Biochemist: The target is a bacterial peptide-methionine (R)-S-oxide reductase.

Target sequence: MKRGVKIKTVQIYNARQNKVAEVEKIEKSDADWKKLLTKKQYEITTRKRTESPGTCPFNTIHEPGIFQCVRCNTHLFRSSTKFESGTGWPSFYEPVSDLNIVEETDRSSGMIRIEVLCARCGSHLGHVFDDGPPPTGRRYCMNGLALKFVSEGQL

Starting minibinder: DERELRRLRREIERLEREAERRGKRRATLMARWYLKQYDKKMADPSISNRERIVHVRGMVAQLRGMLQ

Predicted starting complex, target first:
């Protein structure tokens, strides 16, 4: 037993159980993530590179299921909130819960954008914009390589 | 290609009417939003008709999934 280690936790919504649970935050070094992820996944989720548009297989998924964080499997988006944005990146109008993501101002591109991060592990996921469809008017523009899809039939 | 785009637009309109008739508010609003996006794509000369068809077929497929 590691003594004196303070375990940080976060409230995360479990979309399968429709319950909020307190779970351990996942904090790993970039070097540790590099060992656990494919090169492309690491570059996007940890180094904040952007996936090329139109290369993600999720753009054509229409079956029911949940998109999860590729780093920690936290539930992020339901397929029912996915929409065709015409951008070449998977797009959603809302997360499964605001508890599961963090939104932060991002000034790195010479413009102001809102970065979306996984609340449990801090993975870079993408950006959110205000030009989306009802009911939210939000467009969560996500990197497909930051996501893992689990269909309802695979539960 | 212009003929297919007109057909696809009519299908979104049909799906909007079906969603409204069935009381499916989210699908109704999404279909209306997609019709606006369709008009934006048709007005943008930098987008080819083949690209337009791909995107609008995605809209139709997503709306059908919402109604099933």

Structural biologist: All the structures and binding outcomes we discuss are computed predictions, and none has been measured.

Biochemist: What happens with Q62->E in the binder's third helix?

Structural biologist: It comes out behind in the prediction. The binder's glutamine hydrogen-bonds to the backbone of target K82 and rests against F83. The variant can't be placed reliably, so its contacts are unknown. Glutamate adds a charge and cannot donate a hydrogen bond, and either might be the trouble. Q62 stays.

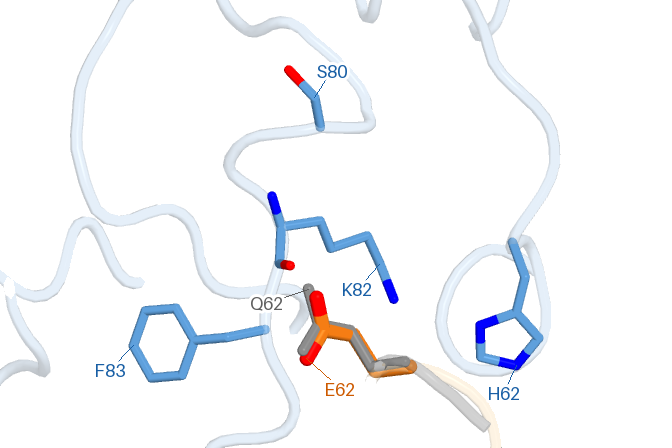
Q62->E near target H62, S80, K82 and F83, with the old side chain gray, the new one orange and target residues blue. Only one of the repeated predictions is pictured each time, with dashes for its possible hydrogen bonds; the text counts only contacts that most of the models share.

Biochemist: And Y34->I, in the second helix?

Structural biologist: Computed binding goes down. The tyrosine lies against target E84 and hydrogen-bonds to its backbone. Isoleucine is shorter and has no hydroxyl, but the model settles on no dependable arrangement, so I can't say which difference matters. We keep Y34.

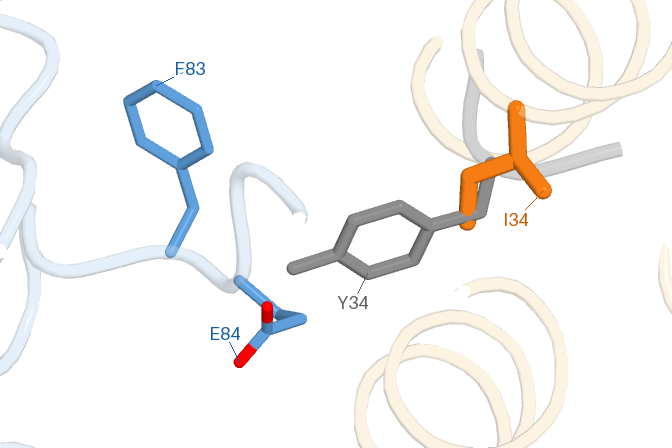
Y34->I beside target F83 and E84.

Biochemist: How about Y34->L?

Structural biologist: That is also expected to reduce affinity, and it is dropped. Leucine generally suits a helix better than isoleucine does, so helix preference alone seems an unlikely explanation. Its side chain cannot reproduce the hydrogen bond to target E84, and where this variant would sit is uncertain.

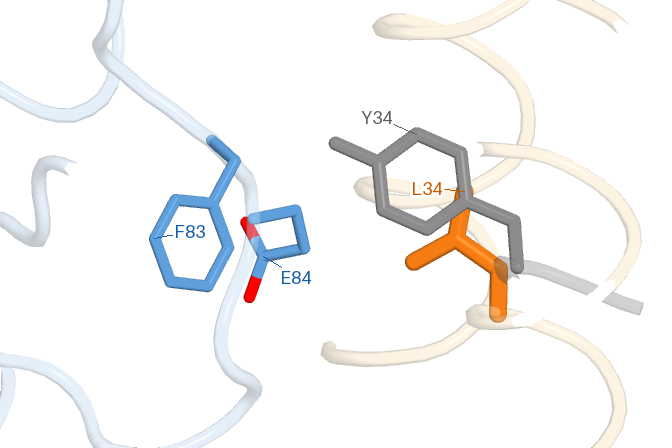
Y34->L with target F83 and E84.

Biochemist: What does G65->F do?

Structural biologist: It comes out ahead in the prediction and becomes the working design. Glycine, near the end of the third helix, has no lasting contact with the target. Phenylalanine lays its ring against target H62, E63 and P64. The benefit probably comes from covering this unused surface, where histidine and proline rings make good partners for an aromatic group. Replacing a flexible glycine may also steady the helix.

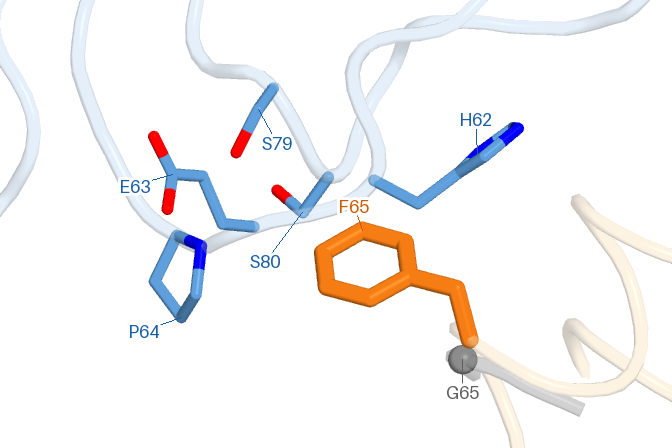
G65->F among target H62, E63, P64, S79 and S80.

Biochemist: Suppose K41->Y and Q62->I go in together?

Structural biologist: Computed binding is about level, so neither is kept. At binder position 41, in the second helix, lysine only grazes target G86, and tyrosine only grazes S85 and G86. Binder I62 gives up the hydrogen bond to target K82, keeps the contact with F83 and adds one with target H62. Packing may offset the lost bond, though the two changes can't be separated.

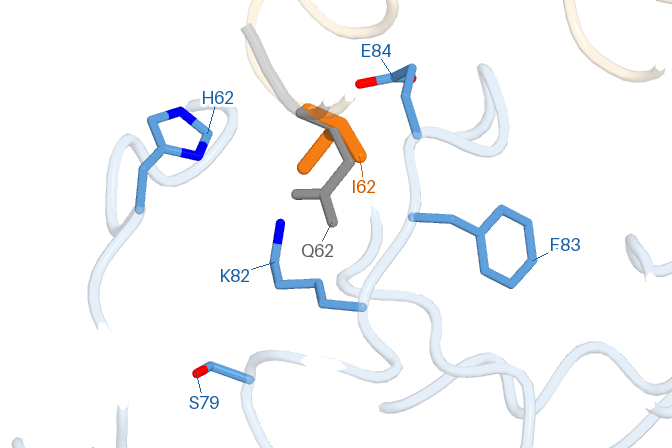
Q62->I with target H62, S79, K82, F83 and E84.

Biochemist: What about H55->I?

Structural biologist: This change is expected to enhance affinity, and it joins F65 in the working design. The histidine, on the third helix, sits against target G86 and hydrogen-bonds to its backbone. Isoleucine keeps the packing without the bond. Glycine leaves its backbone exposed, and a nonpolar side chain may cover that spot at a lower cost in shedding water.

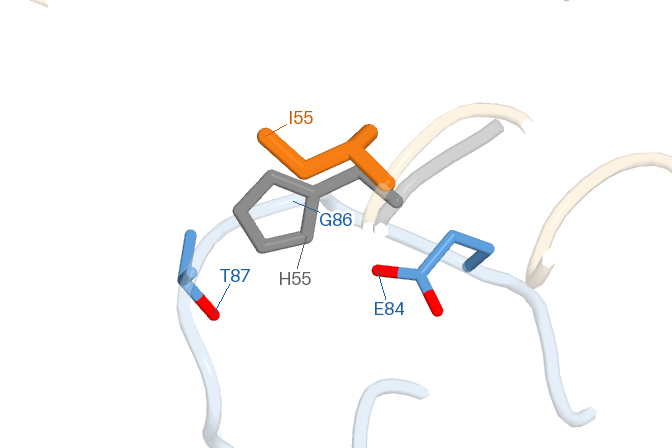
H55->I near target E84, G86 and T87.

Biochemist: And R50->A?

Structural biologist: The prediction is essentially unchanged. Neither arginine nor alanine at this third-helix position makes a persistent contact with the target, which is probably why the swap matters so little. R50 remains.

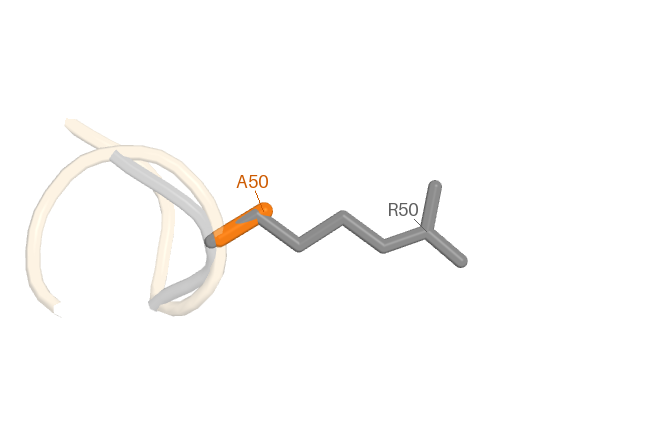
R50->A, with no target residue close enough to be drawn.

Biochemist: How does Y34->D fare?

Structural biologist: It comes out about even in the prediction and isn't adopted. Aspartate loses both the packing and the hydrogen bond with target E84, but other contacts shift. Binder R26 now leans on target Y93, and binder Q62 leaves target F83 to hydrogen-bond with target H62 and the backbone of S79. Those gains may compensate, which suggests the tyrosine's contacts are not indispensable.

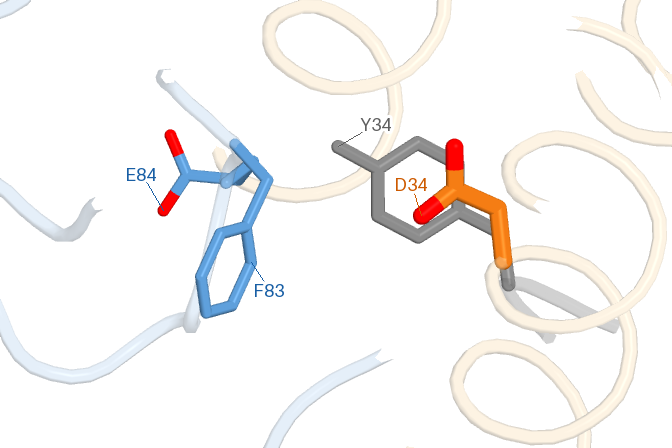
Y34->D alongside target F83 and E84.

Biochemist: What comes of pairing W33->I with K41->L?

Structural biologist: Computed binding falls sharply, and both are discarded. Binder W33, on the second helix, spreads across target F83, G132, P133 and P134, whereas K41 merely brushes target S85 and G86. No trustworthy complex emerges for the variant. I suspect isoleucine is too small to replace the broad tryptophan ring, but the pair doesn't isolate that change.

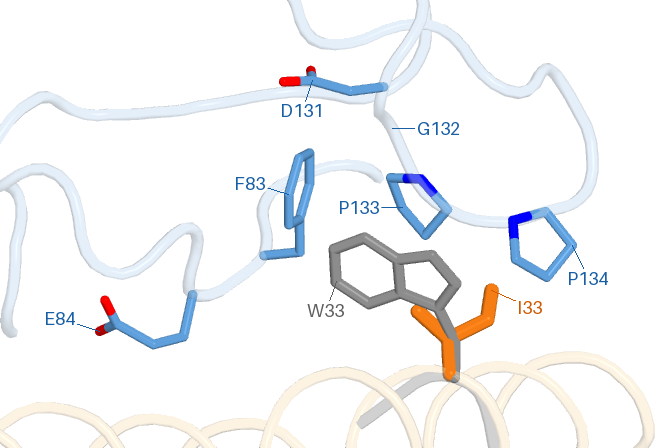
W33->I, with the variant laid onto the earlier design's pose, near target F83, E84, D131, G132, P133 and P134.

Biochemist: And Y34->R?

Structural biologist: It lands far behind in the prediction, so tyrosine stays. Arginine might look like a natural partner for the negative charge of target E84, but the tyrosine's hydrogen bond goes to that residue's backbone, and a nearby acid doesn't guarantee a salt bridge. The variant's placement is too uncertain for contacts to explain the size of the loss.

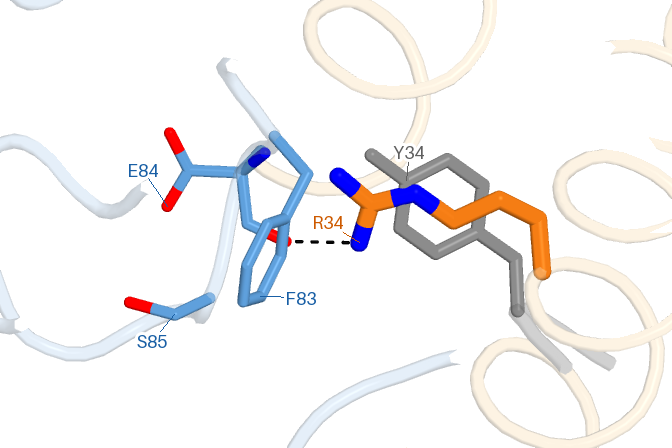
Y34->R next to target F83, E84 and S85.

Biochemist: What does reversing a charge with R26->D do?

Structural biologist: Expected affinity stays about the same. In the working design, this second-helix arginine hydrogen-bonds to target Y93, while aspartate hardly reaches it. That bond seems to contribute little, perhaps because water can readily take its place. The working design retains R26.

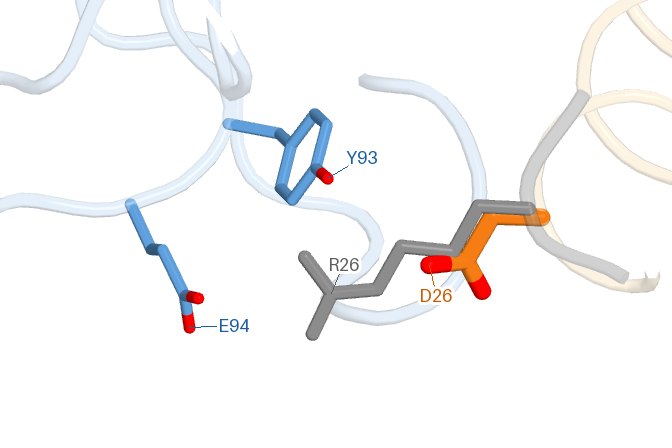
R26->D near target Y93 and E94.

Biochemist: How about W33->H together with F65->Q?

Structural biologist: The pair is expected to reduce affinity greatly and is set aside. Binder W33 covers target F83 and the stretch from G132 to P134, and F65 at this point covers target H62, E63, P64 and S79. Both replacements are smaller and more polar, and the model finds no convincing way to seat the variant. Poorer packing at either patch or both could be responsible.

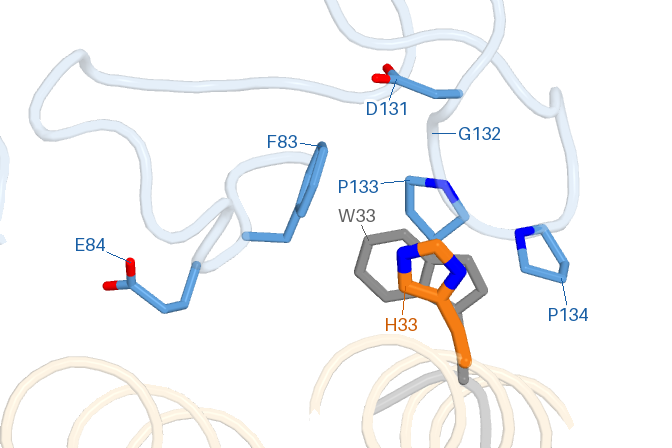
W33->H among target F83, E84, D131, G132, P133 and P134.

Biochemist: And I55->V with F65->K?

Structural biologist: Computed binding drops steeply, so we take neither. Valine still rests on target G86, as isoleucine does. Lysine touches target H62 and hydrogen-bonds to its backbone, but loses E63, P64 and S79. Binder A61 also comes off target H62, and binder Q62 off F83, although W33 gains a hydrogen bond to the backbone of target G132. The lost packing plausibly outweighs the new bonds, but valine may share the blame.

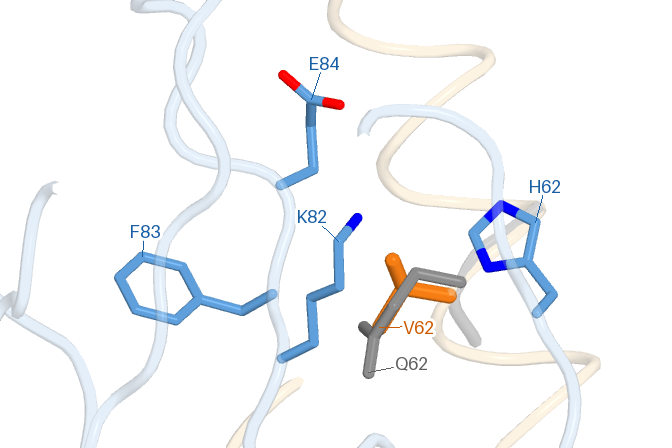
Q62->V with target H62, K82, F83 and E84.

Biochemist: That pairing skips one that comes before it in the order. What happens with I55->H and Q62->V, on the same working design?

Structural biologist: That variant comes out behind in the prediction and isn't kept. Histidine regains its hydrogen bond to the backbone of target G86. Valine touches target F83 but loses the bond to K82. Undoing a favorable change at binder position 55 could account for the decline, so valine's own effect is unclear. It is a smaller predicted loss than the one with I55->V and F65->K.

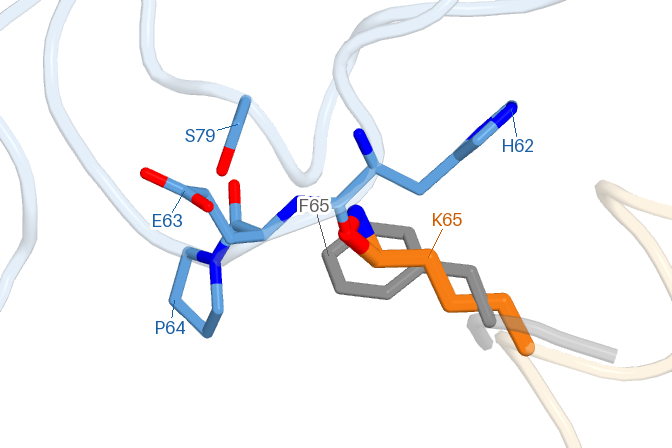
F65->K beside target H62, E63, P64 and S79.

Biochemist: What about F65->H alone?

Structural biologist: Computed binding goes down, and F65 stays. Histidine lies against target H62 and bonds to its backbone, and binder W33 gains the backbone bond to target G132. Yet the contacts with target E63, P64 and S79 disappear. As a single change, this is cleaner evidence that broad nonpolar coverage here may be worth more than added hydrogen bonds.

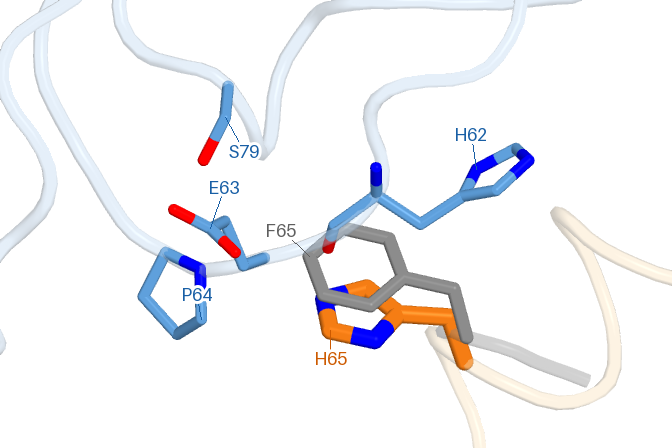
F65->H with target H62, E63, P64 and S79.

Biochemist: How does K41->R with Q62->I turn out?

Structural biologist: It comes out ahead in the prediction, and both changes enter the working design. Where lysine only skims the target, arginine hydrogen-bonds to the backbone of S85 and settles against G86. Binder I62 trades the bond to target K82 for packing on target H62 as well as F83, and binder R26 loses its bond to target Y93. The same isoleucine gave no net gain alongside Y41, hinting that arginine's reach and hydrogen-bond donors help. However, position 55 also differed then, so the credit belongs to the pair.

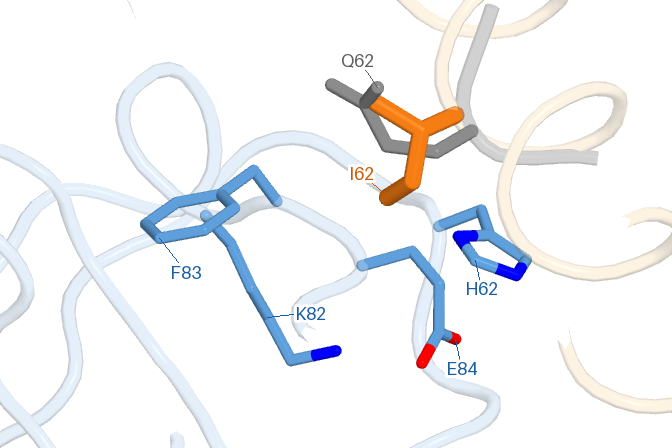
Q62->I near target H62, K82, F83 and E84.

Biochemist: And M59->R?

Structural biologist: It is expected to reduce affinity, so methionine remains. Both side chains pack against target E84 from the third helix. Arginine adds hydrogen bonds to the backbone of E84 and S85, while binder R26 bonds to target Y93 and forms a salt bridge with E94. But binder R41 loses its bond to S85, and I62 loses target F83. The arginines at 41 and 59 may be competing for one stretch of backbone.

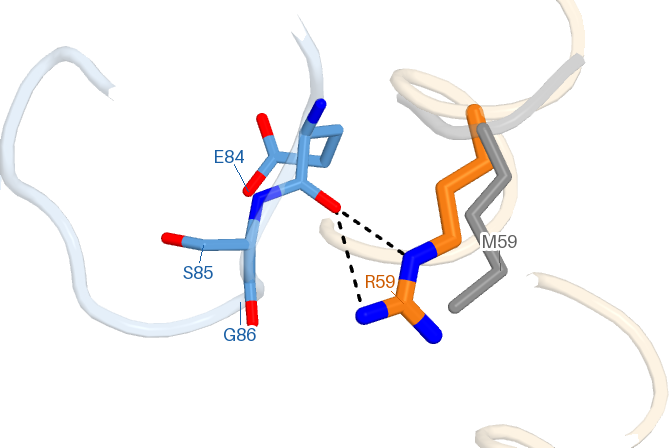
M59->R beside target E84, S85 and G86.

Biochemist: What does R3->A do?

Structural biologist: Computed binding holds steady, and the change isn't carried forward. Position 3, in the binder's first helix, has no stable target contact with either side chain. Binder R26 recovers its hydrogen bond to target Y93, again with no evident benefit.

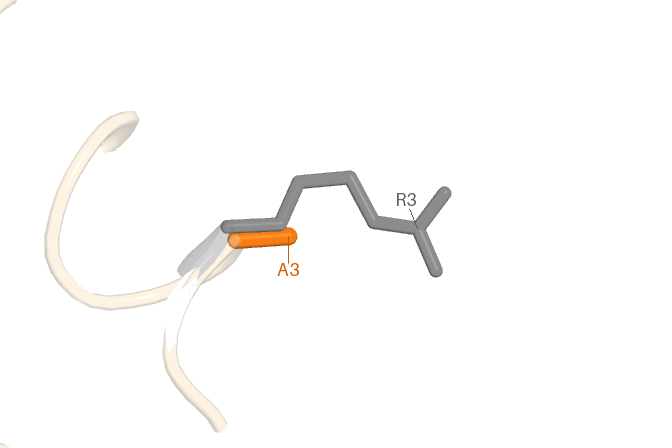
R3->A, with no target residue near enough to show.

Biochemist: How about Y34->T?

Structural biologist: That comes out far behind in the prediction, and we keep tyrosine. Threonine makes no consistent target contact, so the packing and hydrogen bond at E84 are gone. Binder F65 also slips off target P64, though R26 bonds to target Y93. A short, branched side chain may disturb how the binder sits. Since aspartate loses E84 too without a penalty, that loss alone doesn't explain the result.

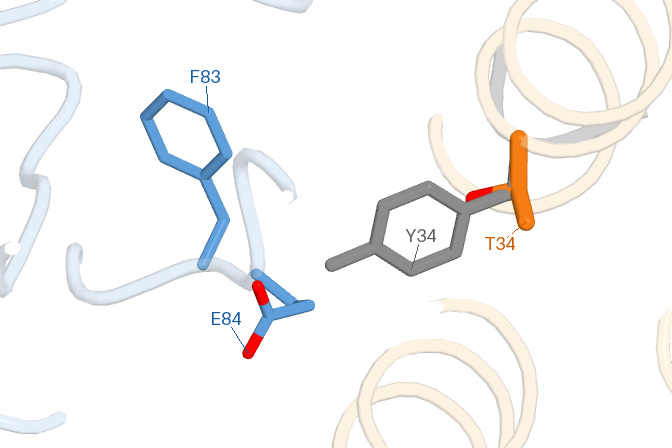
Y34->T near target F83 and E84.

Biochemist: Which design is best overall?

Structural biologist: The one carrying K41->R, H55->I, Q62->I and G65->F. It comes out far ahead of the start in the prediction, with a confidently modelled interface.

Final sequence: DERELRRLRREIERLEREAERRGKRRATLMARWYLKQYDKRMADPSISNRERIVIVRGMVAILRFMLQ

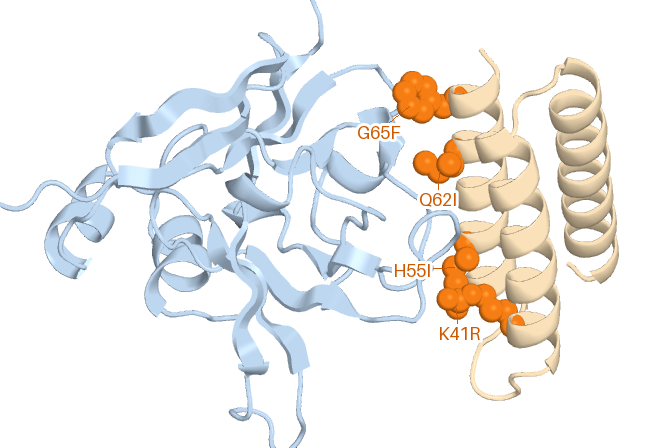
The whole final complex, with the target pale blue, the binder pale orange and side chains that differ from the start as orange spheres.

Biochemist: So what does this target want from a binder?

Structural biologist: The predictions favor broad packing against its loops from the binder's second and third helices, with a few hydrogen bonds to the target backbone. Binder L29, M30 and the large ring of W33 together cover target F83, Y93 and G132 to P134. Phenylalanine at 65 covers target H62, E63 and P64, with A61 and I62 also meeting that histidine. Along target E84 to G86, the favored set is nonpolar I55 and M59, plus Y34 and R41 reaching the backbone. R41 and I62 are supported only as a pair.

The predictions argue against polar replacements at binder position 65, glutamate at 62 and arginine at 59. Shrinking W33 looks risky, though it is only seen alongside other changes. Nothing tried at 34 beats tyrosine, and only aspartate matches it, while the changes at 3, 26 and 50 make little difference. Extra hydrogen bonds bring no predicted gain when they come at the expense of existing packing.